The target was a DUF3052 domain-containing protein.

Target sequence: MVCAVIDPPAGFKHGLQASTASEPELILAFASDRASLGRVAARALDLYGVGGRLWFAYPKKTGPVRSDLDRDHGWEPLTQAGLLPVTQVALDNTWSALRFRLREEVPTLTRKV

Starting nanobody binder, numbered sequentially along the chain: QVQLQESGGGLVQPGGSLRLSCAASGDISSFYFLGWYRQSPGKQRELVATITKGGFAYHVYSVKGRFTISRENAKNAWYLQMNSLKPEDTGVYYCHAYKGPRNQSWGQGTQVTVSS

Predicted complex (target, then binder):
Amino acid sequence: MVCAVIDPPAGFKHGLQASTASEPELILAFASDRASLGRVAARALDLYGVGGRLWFAYPKKTGPVRSDLDRDHGWEPLTQAGLLPVTQVALDNTWSALRFRLREEVPTLTRKV
Amino acid sequence: QVQLQESGGGLVQPGGSLRLSCAASGDISSFYFLGWYRQSPGKQRELVATITKGGFAYHVYSVKGRFTISRENAKNAWYLQMNSLKPEDTGVYYCHAYKGPRNQSWGQGTQVTVSS
């Protein structure tokens, strides 16, 4: 699987092999707060291709890293670029991840606008 | 602080074209997102198109295929080419530059009116 991991925290174990390919099948981008999200989102979108899997990792409220990002707040750089959050998973005790998809790629919303 | 000024708006017939320009007072190459928004009377300001630092462009469904966002870092400017204009495209168009939640700028707006 061709993967890109953007700005992972020191010591984060993910088992993924990073690639320089222009359209990875999976992107996992780490954003510690709203201030950093714009940078990592722009980098991730520059790699993103239709059908790829785009995930943004952010700190859990219950974890040791304080953040002004949470599941429901701070994602304007992505939603303003036409992306919708569709799935959340926990990665570990510190990080959760949200998957984003382009509006056109979400079947139930393709024809509403 | 980067200041933004739109130009290129005006009155045009349906099917016509306009090119909006956003001129920035400083370097735009460091902004992660550059965009165009519009606001019709009685409605909320809404996204039209955005372009990233690396050139990824998104256009909302209602304008896809008709409008094209582009950027020109050397001139500290970006553009919205609007073709096949429709009356529903009428509104005030604002340019926007984003680097962070506390580091973003808006233009003052340019009127686009599509009417026979």

All structures and binding effects described here were computed, and none was measured.

The first trial made Y32W in the binder's CDR1, and here the edit raised predicted binding. Tyr32 had rested against target Gly38 and Arg39. Tryptophan kept both contacts and reached target Ala42, so its larger ring probably helped by covering more of that helix. Elsewhere, binder Leu47 gained contact with target Ala81, while binder Phe33 and Tyr61 lost target Pro77 and Val113, respectively. This variant became the current lead.

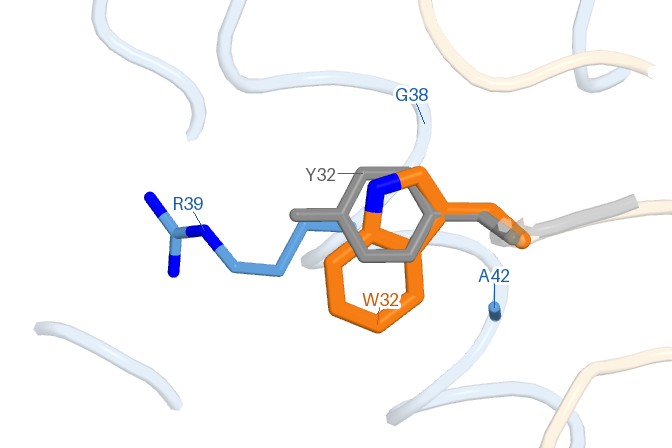
Y32W, with the old side chain in gray, the new one in orange, and target Gly38, Arg39 and Ala42 in blue. Only one of the repeated predictions is pictured each time, with dashes for its possible hydrogen bonds; some don't hold up in repeat predictions, and the text doesn't count them.

Judged against the current lead, G54N in CDR2 conferred greatly diminished predicted binding. The backbone of binder Gly54 had hydrogen-bonded to target Asp46, and the variant could not be placed reliably on the target. The loop may need glycine's flexibility or small size to present that bond.

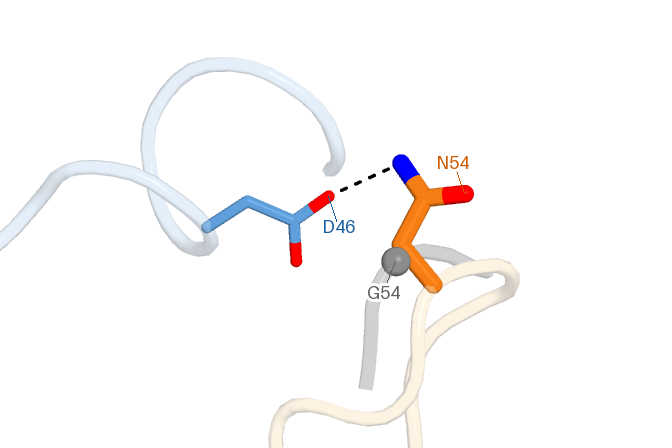
G54N beside target Asp46.

Next to the current lead, the Y58F variant was predicted to bind far worse. In the lead, CDR2 Tyr58 lay against target Ala81, Gly82, Leu102 and Glu104 and hydrogen-bonded to Glu104. Phenylalanine retained only Ala81 and Gly82, and binder Leu47 lost target Ala81. The hydroxyl apparently anchored the ring across this patch.

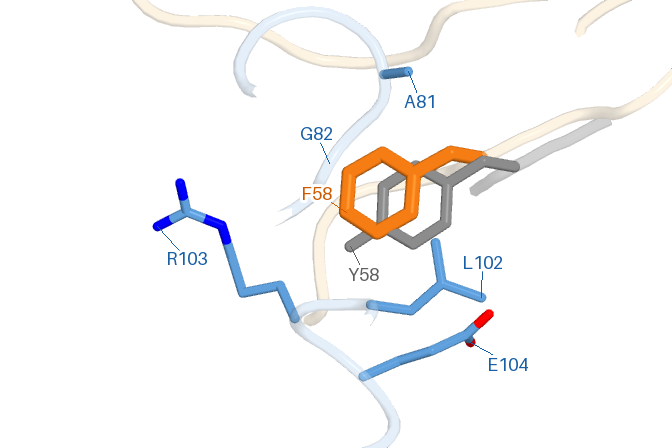
Y58F among target Ala81, Gly82, Leu102, Arg103 and Glu104.

For the Y98Q variant, predicted affinity declined sharply. Tyr98 in CDR3 had packed against target Pro77, and the glutamine variant gave no dependable model of the complex. Aromatic rings sit well on proline, and a flexible polar side chain probably could not replace that flat surface.

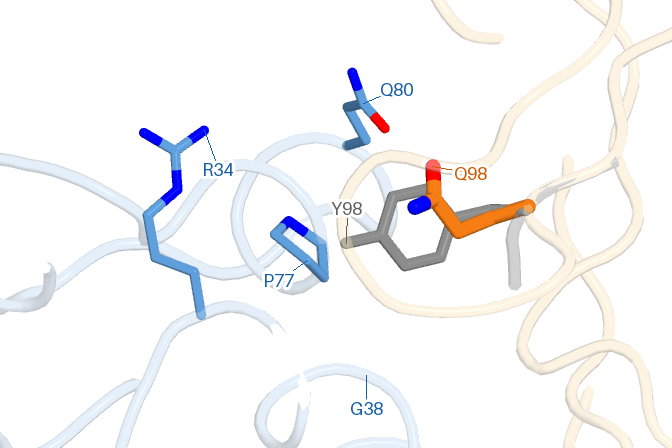
Y98Q laid onto the earlier design's pose, near target Arg34, Gly38, Pro77 and Gln80.

The CDR2 edit K53L lowered predicted binding steeply. Binder Lys53 had only grazed target Asp46, yet the variant's position on the target became uncertain. So slight a contact did not explain the loss, although a positive charge near the aspartate may have mattered.

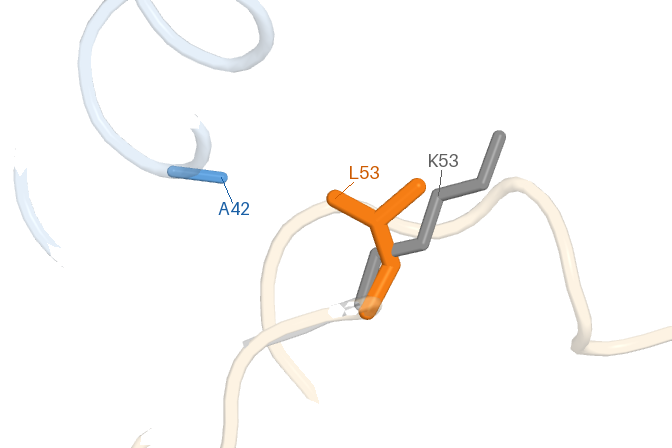
K53L laid onto the earlier design's pose, near target Ala42.

Judged against the current lead, T52V conferred much weaker predicted binding. Thr52 in CDR2 had touched target Ala42 and Leu45 and hydrogen-bonded to Asp46. Valine, similar in shape but lacking the hydroxyl, kept the packing and lost the bond, while binder Phe33 lost target Ala42. The missing bond to the carboxylate was the likeliest cause.

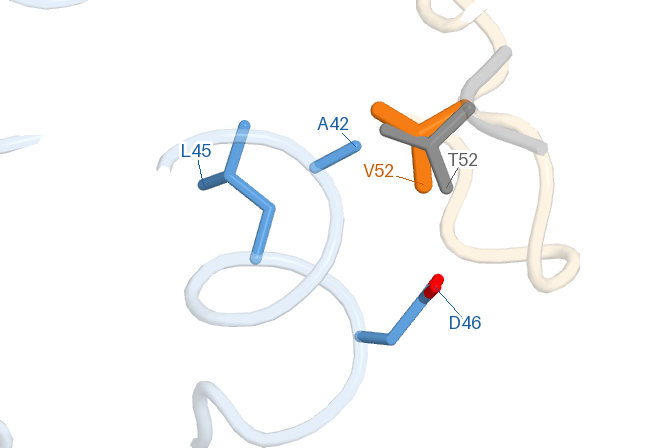
T52V with target Ala42, Leu45 and Asp46.

Next to the current lead, the F56P variant was expected to bind far worse. CDR2 Phe56 had leaned on target Leu45 while its backbone hydrogen-bonded to target Asp46. No trustworthy arrangement emerged with proline, which lacks both the aromatic ring and the backbone amide hydrogen and could therefore have disrupted both interactions.

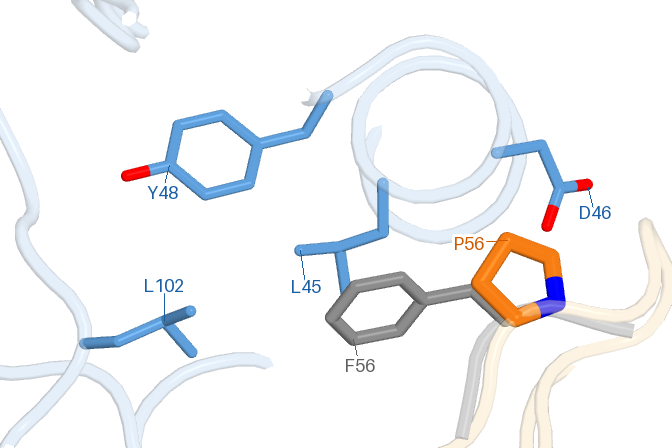
F56P laid onto the earlier design's pose, near target Leu45, Asp46, Tyr48 and Leu102.

For the Y58F/Y98F variant, computed affinity fell heavily. Binder Tyr58 had bonded to target Glu104 and binder Tyr98 had covered target Pro77, but the new contacts could not be assigned with confidence. Y58F had been very damaging alone, so this trial left open whether position 98 needed its hydroxyl.

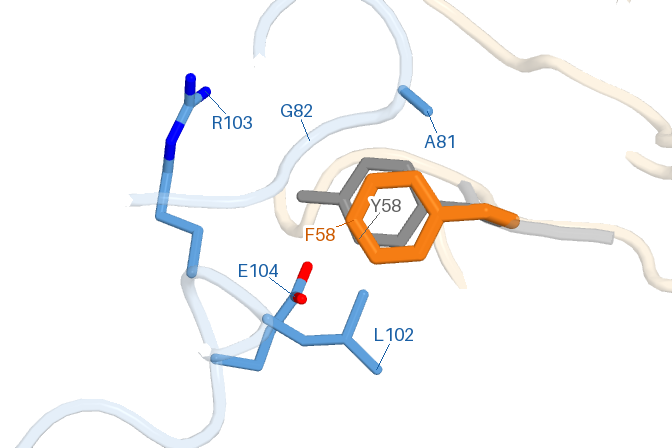
Y58F from the double variant, laid onto the earlier design's pose near target Ala81, Gly82, Leu102 and Glu104.

G54R greatly lowered predicted binding. As with asparagine, there was no credible model in which to follow the backbone bond from binder position 54 to target Asp46. Similar losses with two different side chains suggested a need for glycine itself, even over a charge that might attract aspartate.

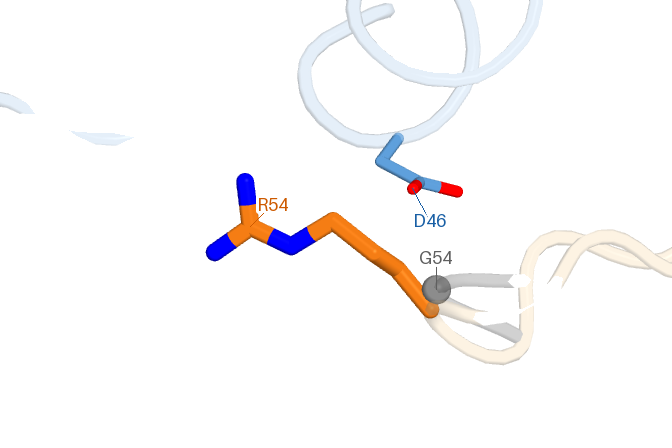
G54R laid onto the earlier design's pose, beside target Asp46.

Judged against the current lead, T50F conferred far poorer predicted binding. Thr50 in CDR2 had sat against target Ala81, and the variant's binding mode was unresolved. A phenyl ring may have been too bulky for that space.

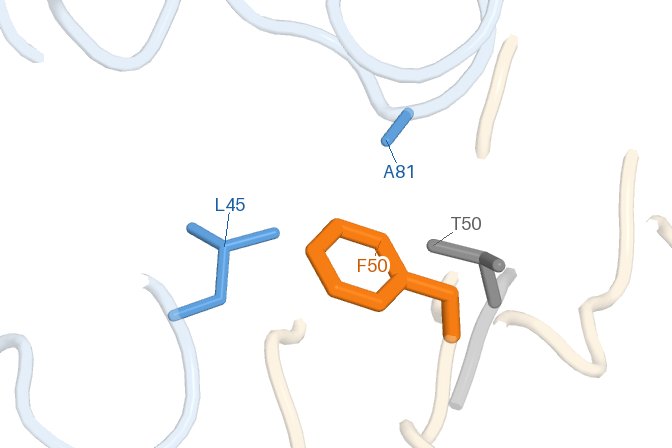
T50F with target Leu45 and Ala81.

Next to the current lead, the F56Y variant was predicted to bind better. Binder Tyr56 stayed on target Leu45, although the backbone bond to target Asp46 was no longer seen. Binder Phe33 regained target Pro77, and binder Leu47 lost target Ala81. The added hydroxyl showed no bond of its own, so the contacts did not clearly explain the gain. Y32W/F56Y became the current lead.

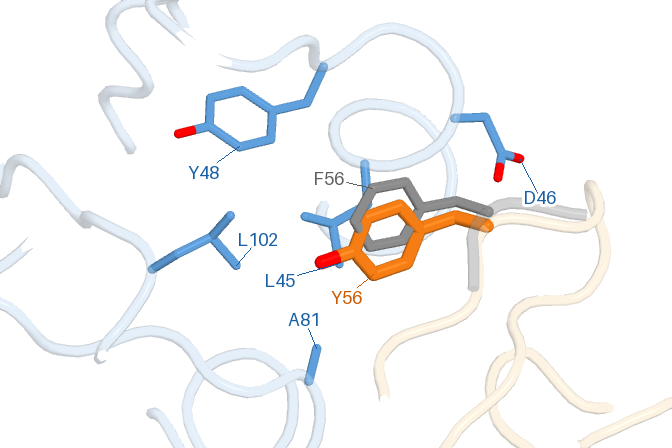
F56Y among target Leu45, Asp46, Tyr48, Ala81 and Leu102.

For the T50I variant, predicted affinity declined steeply. What became of the contact between binder position 50 and target Ala81 was unclear, since the complex could not be modelled reliably. Both isoleucine and phenylalanine added bulk and removed a hydroxyl, so threonine's size, its polarity or both may have mattered.

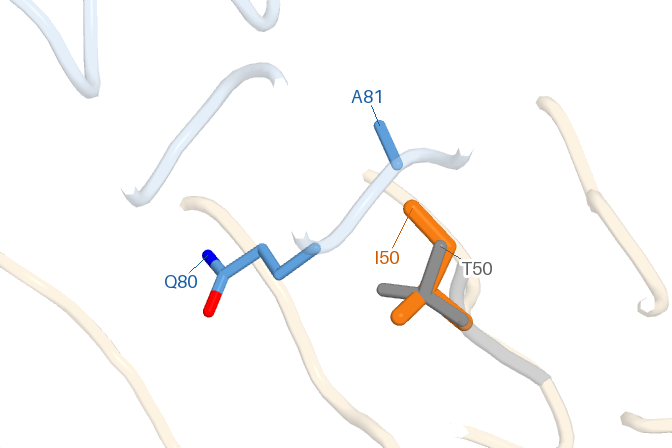
T50I laid onto the earlier design's pose, near target Gln80 and Ala81.

The paired edits G55T/Y56F kept predicted binding about steady. Binder Gly55 had scarcely reached target Asp46, whereas Thr55 hydrogen-bonded to it through the backbone. Binder Phe56 kept target Leu45, added Leu102 and recovered its backbone bond to Asp46, while binder Tyr61 lost contact with target Glu104. A gain from threonine may have offset the reversal of F56Y. The current lead was retained.

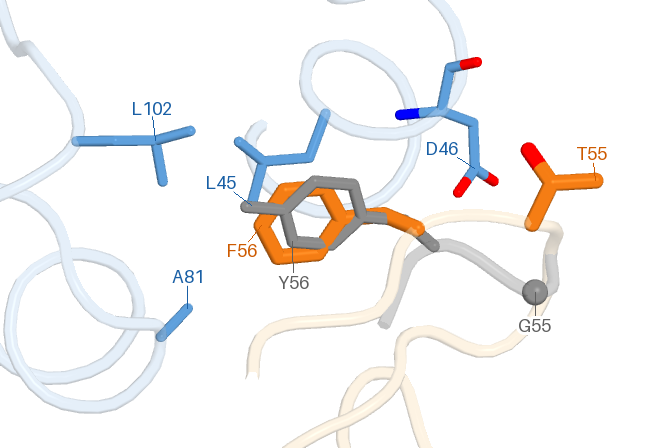
G55T/Y56F with target Leu45, Asp46, Ala81 and Leu102.

Judged against the current lead, W32Y/G54N conferred greatly diminished predicted binding. Binder Trp32 had covered target Gly38, Arg39 and Ala42, and binder Gly54 had bonded to target Asp46, but the variant found no convincing placement. G54N was the likelier cause given its effect alone, though this trial did not separate the edits.

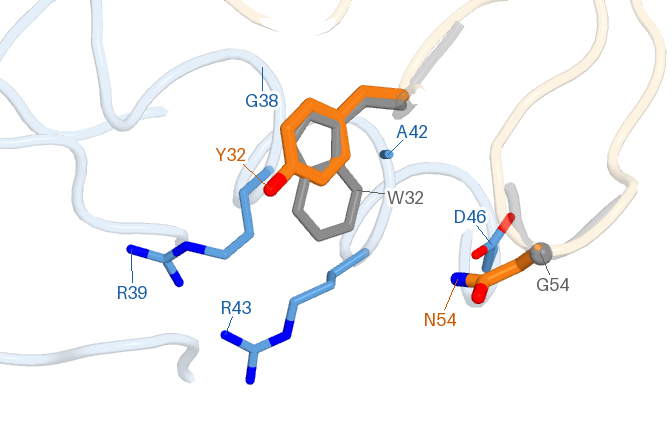
W32Y/G54N laid onto the earlier design's pose, near target Gly38, Arg39, Ala42, Arg43 and Asp46.

Next to the current lead, the W32Y/G55T variant was predicted to bind better. Binder Tyr32 kept target Gly38 and Arg39 but gave up Ala42. Where glycine had only brushed target Asp46, binder Thr55 bonded to it through its own backbone and also engaged the aspartate's backbone. Binder Tyr56 gained a hydrogen bond to the backbone of target Ala81, while binder Phe33 and Thr52 lost target Pro77 and Leu45, respectively. The new bonds plausibly outweighed the lost packing, but the gain belonged to the two edits together. This variant became the current lead.

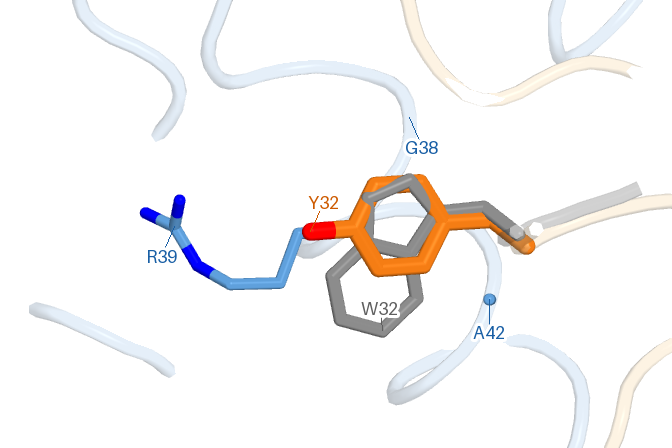
W32Y from the double variant, with target Gly38, Arg39 and Ala42.

For the Y32F variant, modelled affinity dropped sharply. Binder Tyr32 had lain against target Gly38 and Arg39, and phenylalanine left the binding geometry uncertain. Tyrosine had shown no hydrogen bond to the target, so the contacts did not account for the drop. Tyrosine and tryptophan both carry a polar group, which may suit a ring beside arginine.

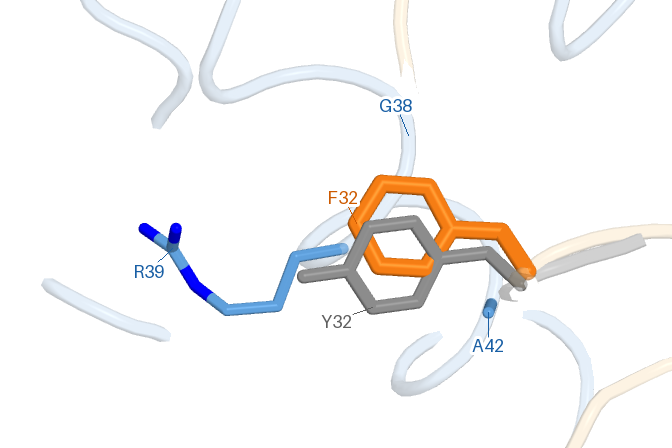
Y32F laid onto the earlier design's pose, near target Gly38, Arg39 and Ala42.

Y58N lowered predicted binding severely. Binder Tyr58 had spanned target Ala81, Gly82 and Leu102 and bonded to Glu104, whereas the variant yielded no reliable complex. Asparagine is polar but was probably too short to do the same. Together with Y58F, this suggested that the site needed both ring and hydroxyl.

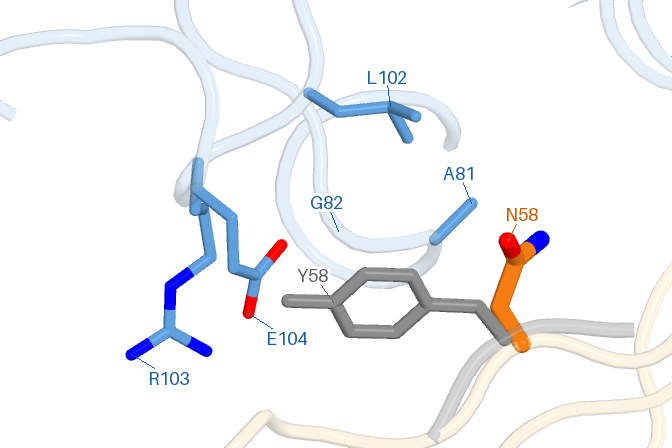
Y58N laid onto the earlier design's pose, near target Ala81, Gly82, Leu102 and Glu104.

The best design overall carried G55T/F56Y relative to the start, with position 32 back at tyrosine. It was predicted to bind far better than the starting nanobody, and its interface was modelled with confidence.

Final sequence: QVQLQESGGGLVQPGGSLRLSCAASGDISSFYFLGWYRQSPGKQRELVATITKGTYAYHVYSVKGRFTISRENAKNAWYLQMNSLKPEDTGVYYCHAYKGPRNQSWGQGTQVTVSS

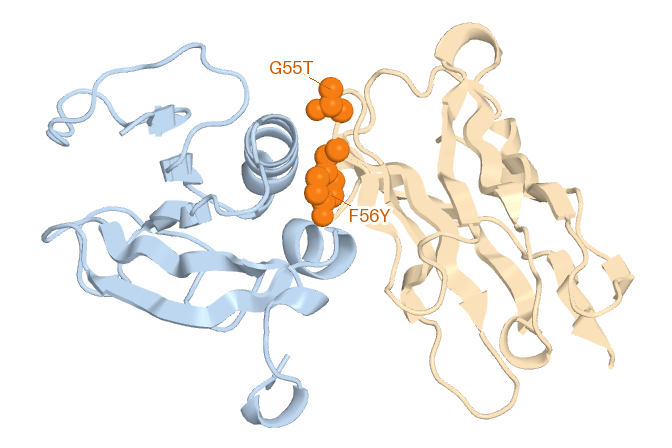
The whole final complex, with the target in pale blue, the binder in pale orange and the G55T/F56Y side chains as orange spheres.

Overall, the predictions favored a binder whose CDR2 offered hydrogen bonds to target Asp46, through a side-chain hydroxyl at position 52, threonine at 55 and an available backbone amide at 56. They also favored keeping binder Gly54 and Lys53, and a small polar threonine at 50 against target Ala81.

Around that loop, they favored aromatic side chains bearing polar groups. Binder Tyr56 covered target Leu45 and Ala81, and binder Tyr58 bridged from target Ala81 and Gly82 to Leu102 and Glu104. Tyrosine or tryptophan at binder position 32 suited target Gly38 and Arg39, and tyrosine at 98 suited target Pro77. Binder Phe33, Tyr61 and Pro101 also contacted the target but were never varied.

The edits to avoid, on these predictions, were removing the hydroxyl at binder position 52 or 58, placing phenylalanine at 32, replacing Gly54, exchanging Lys53 for leucine, putting larger hydrophobic residues at 50, and giving up the aromatic ring at 56, 58 or 98.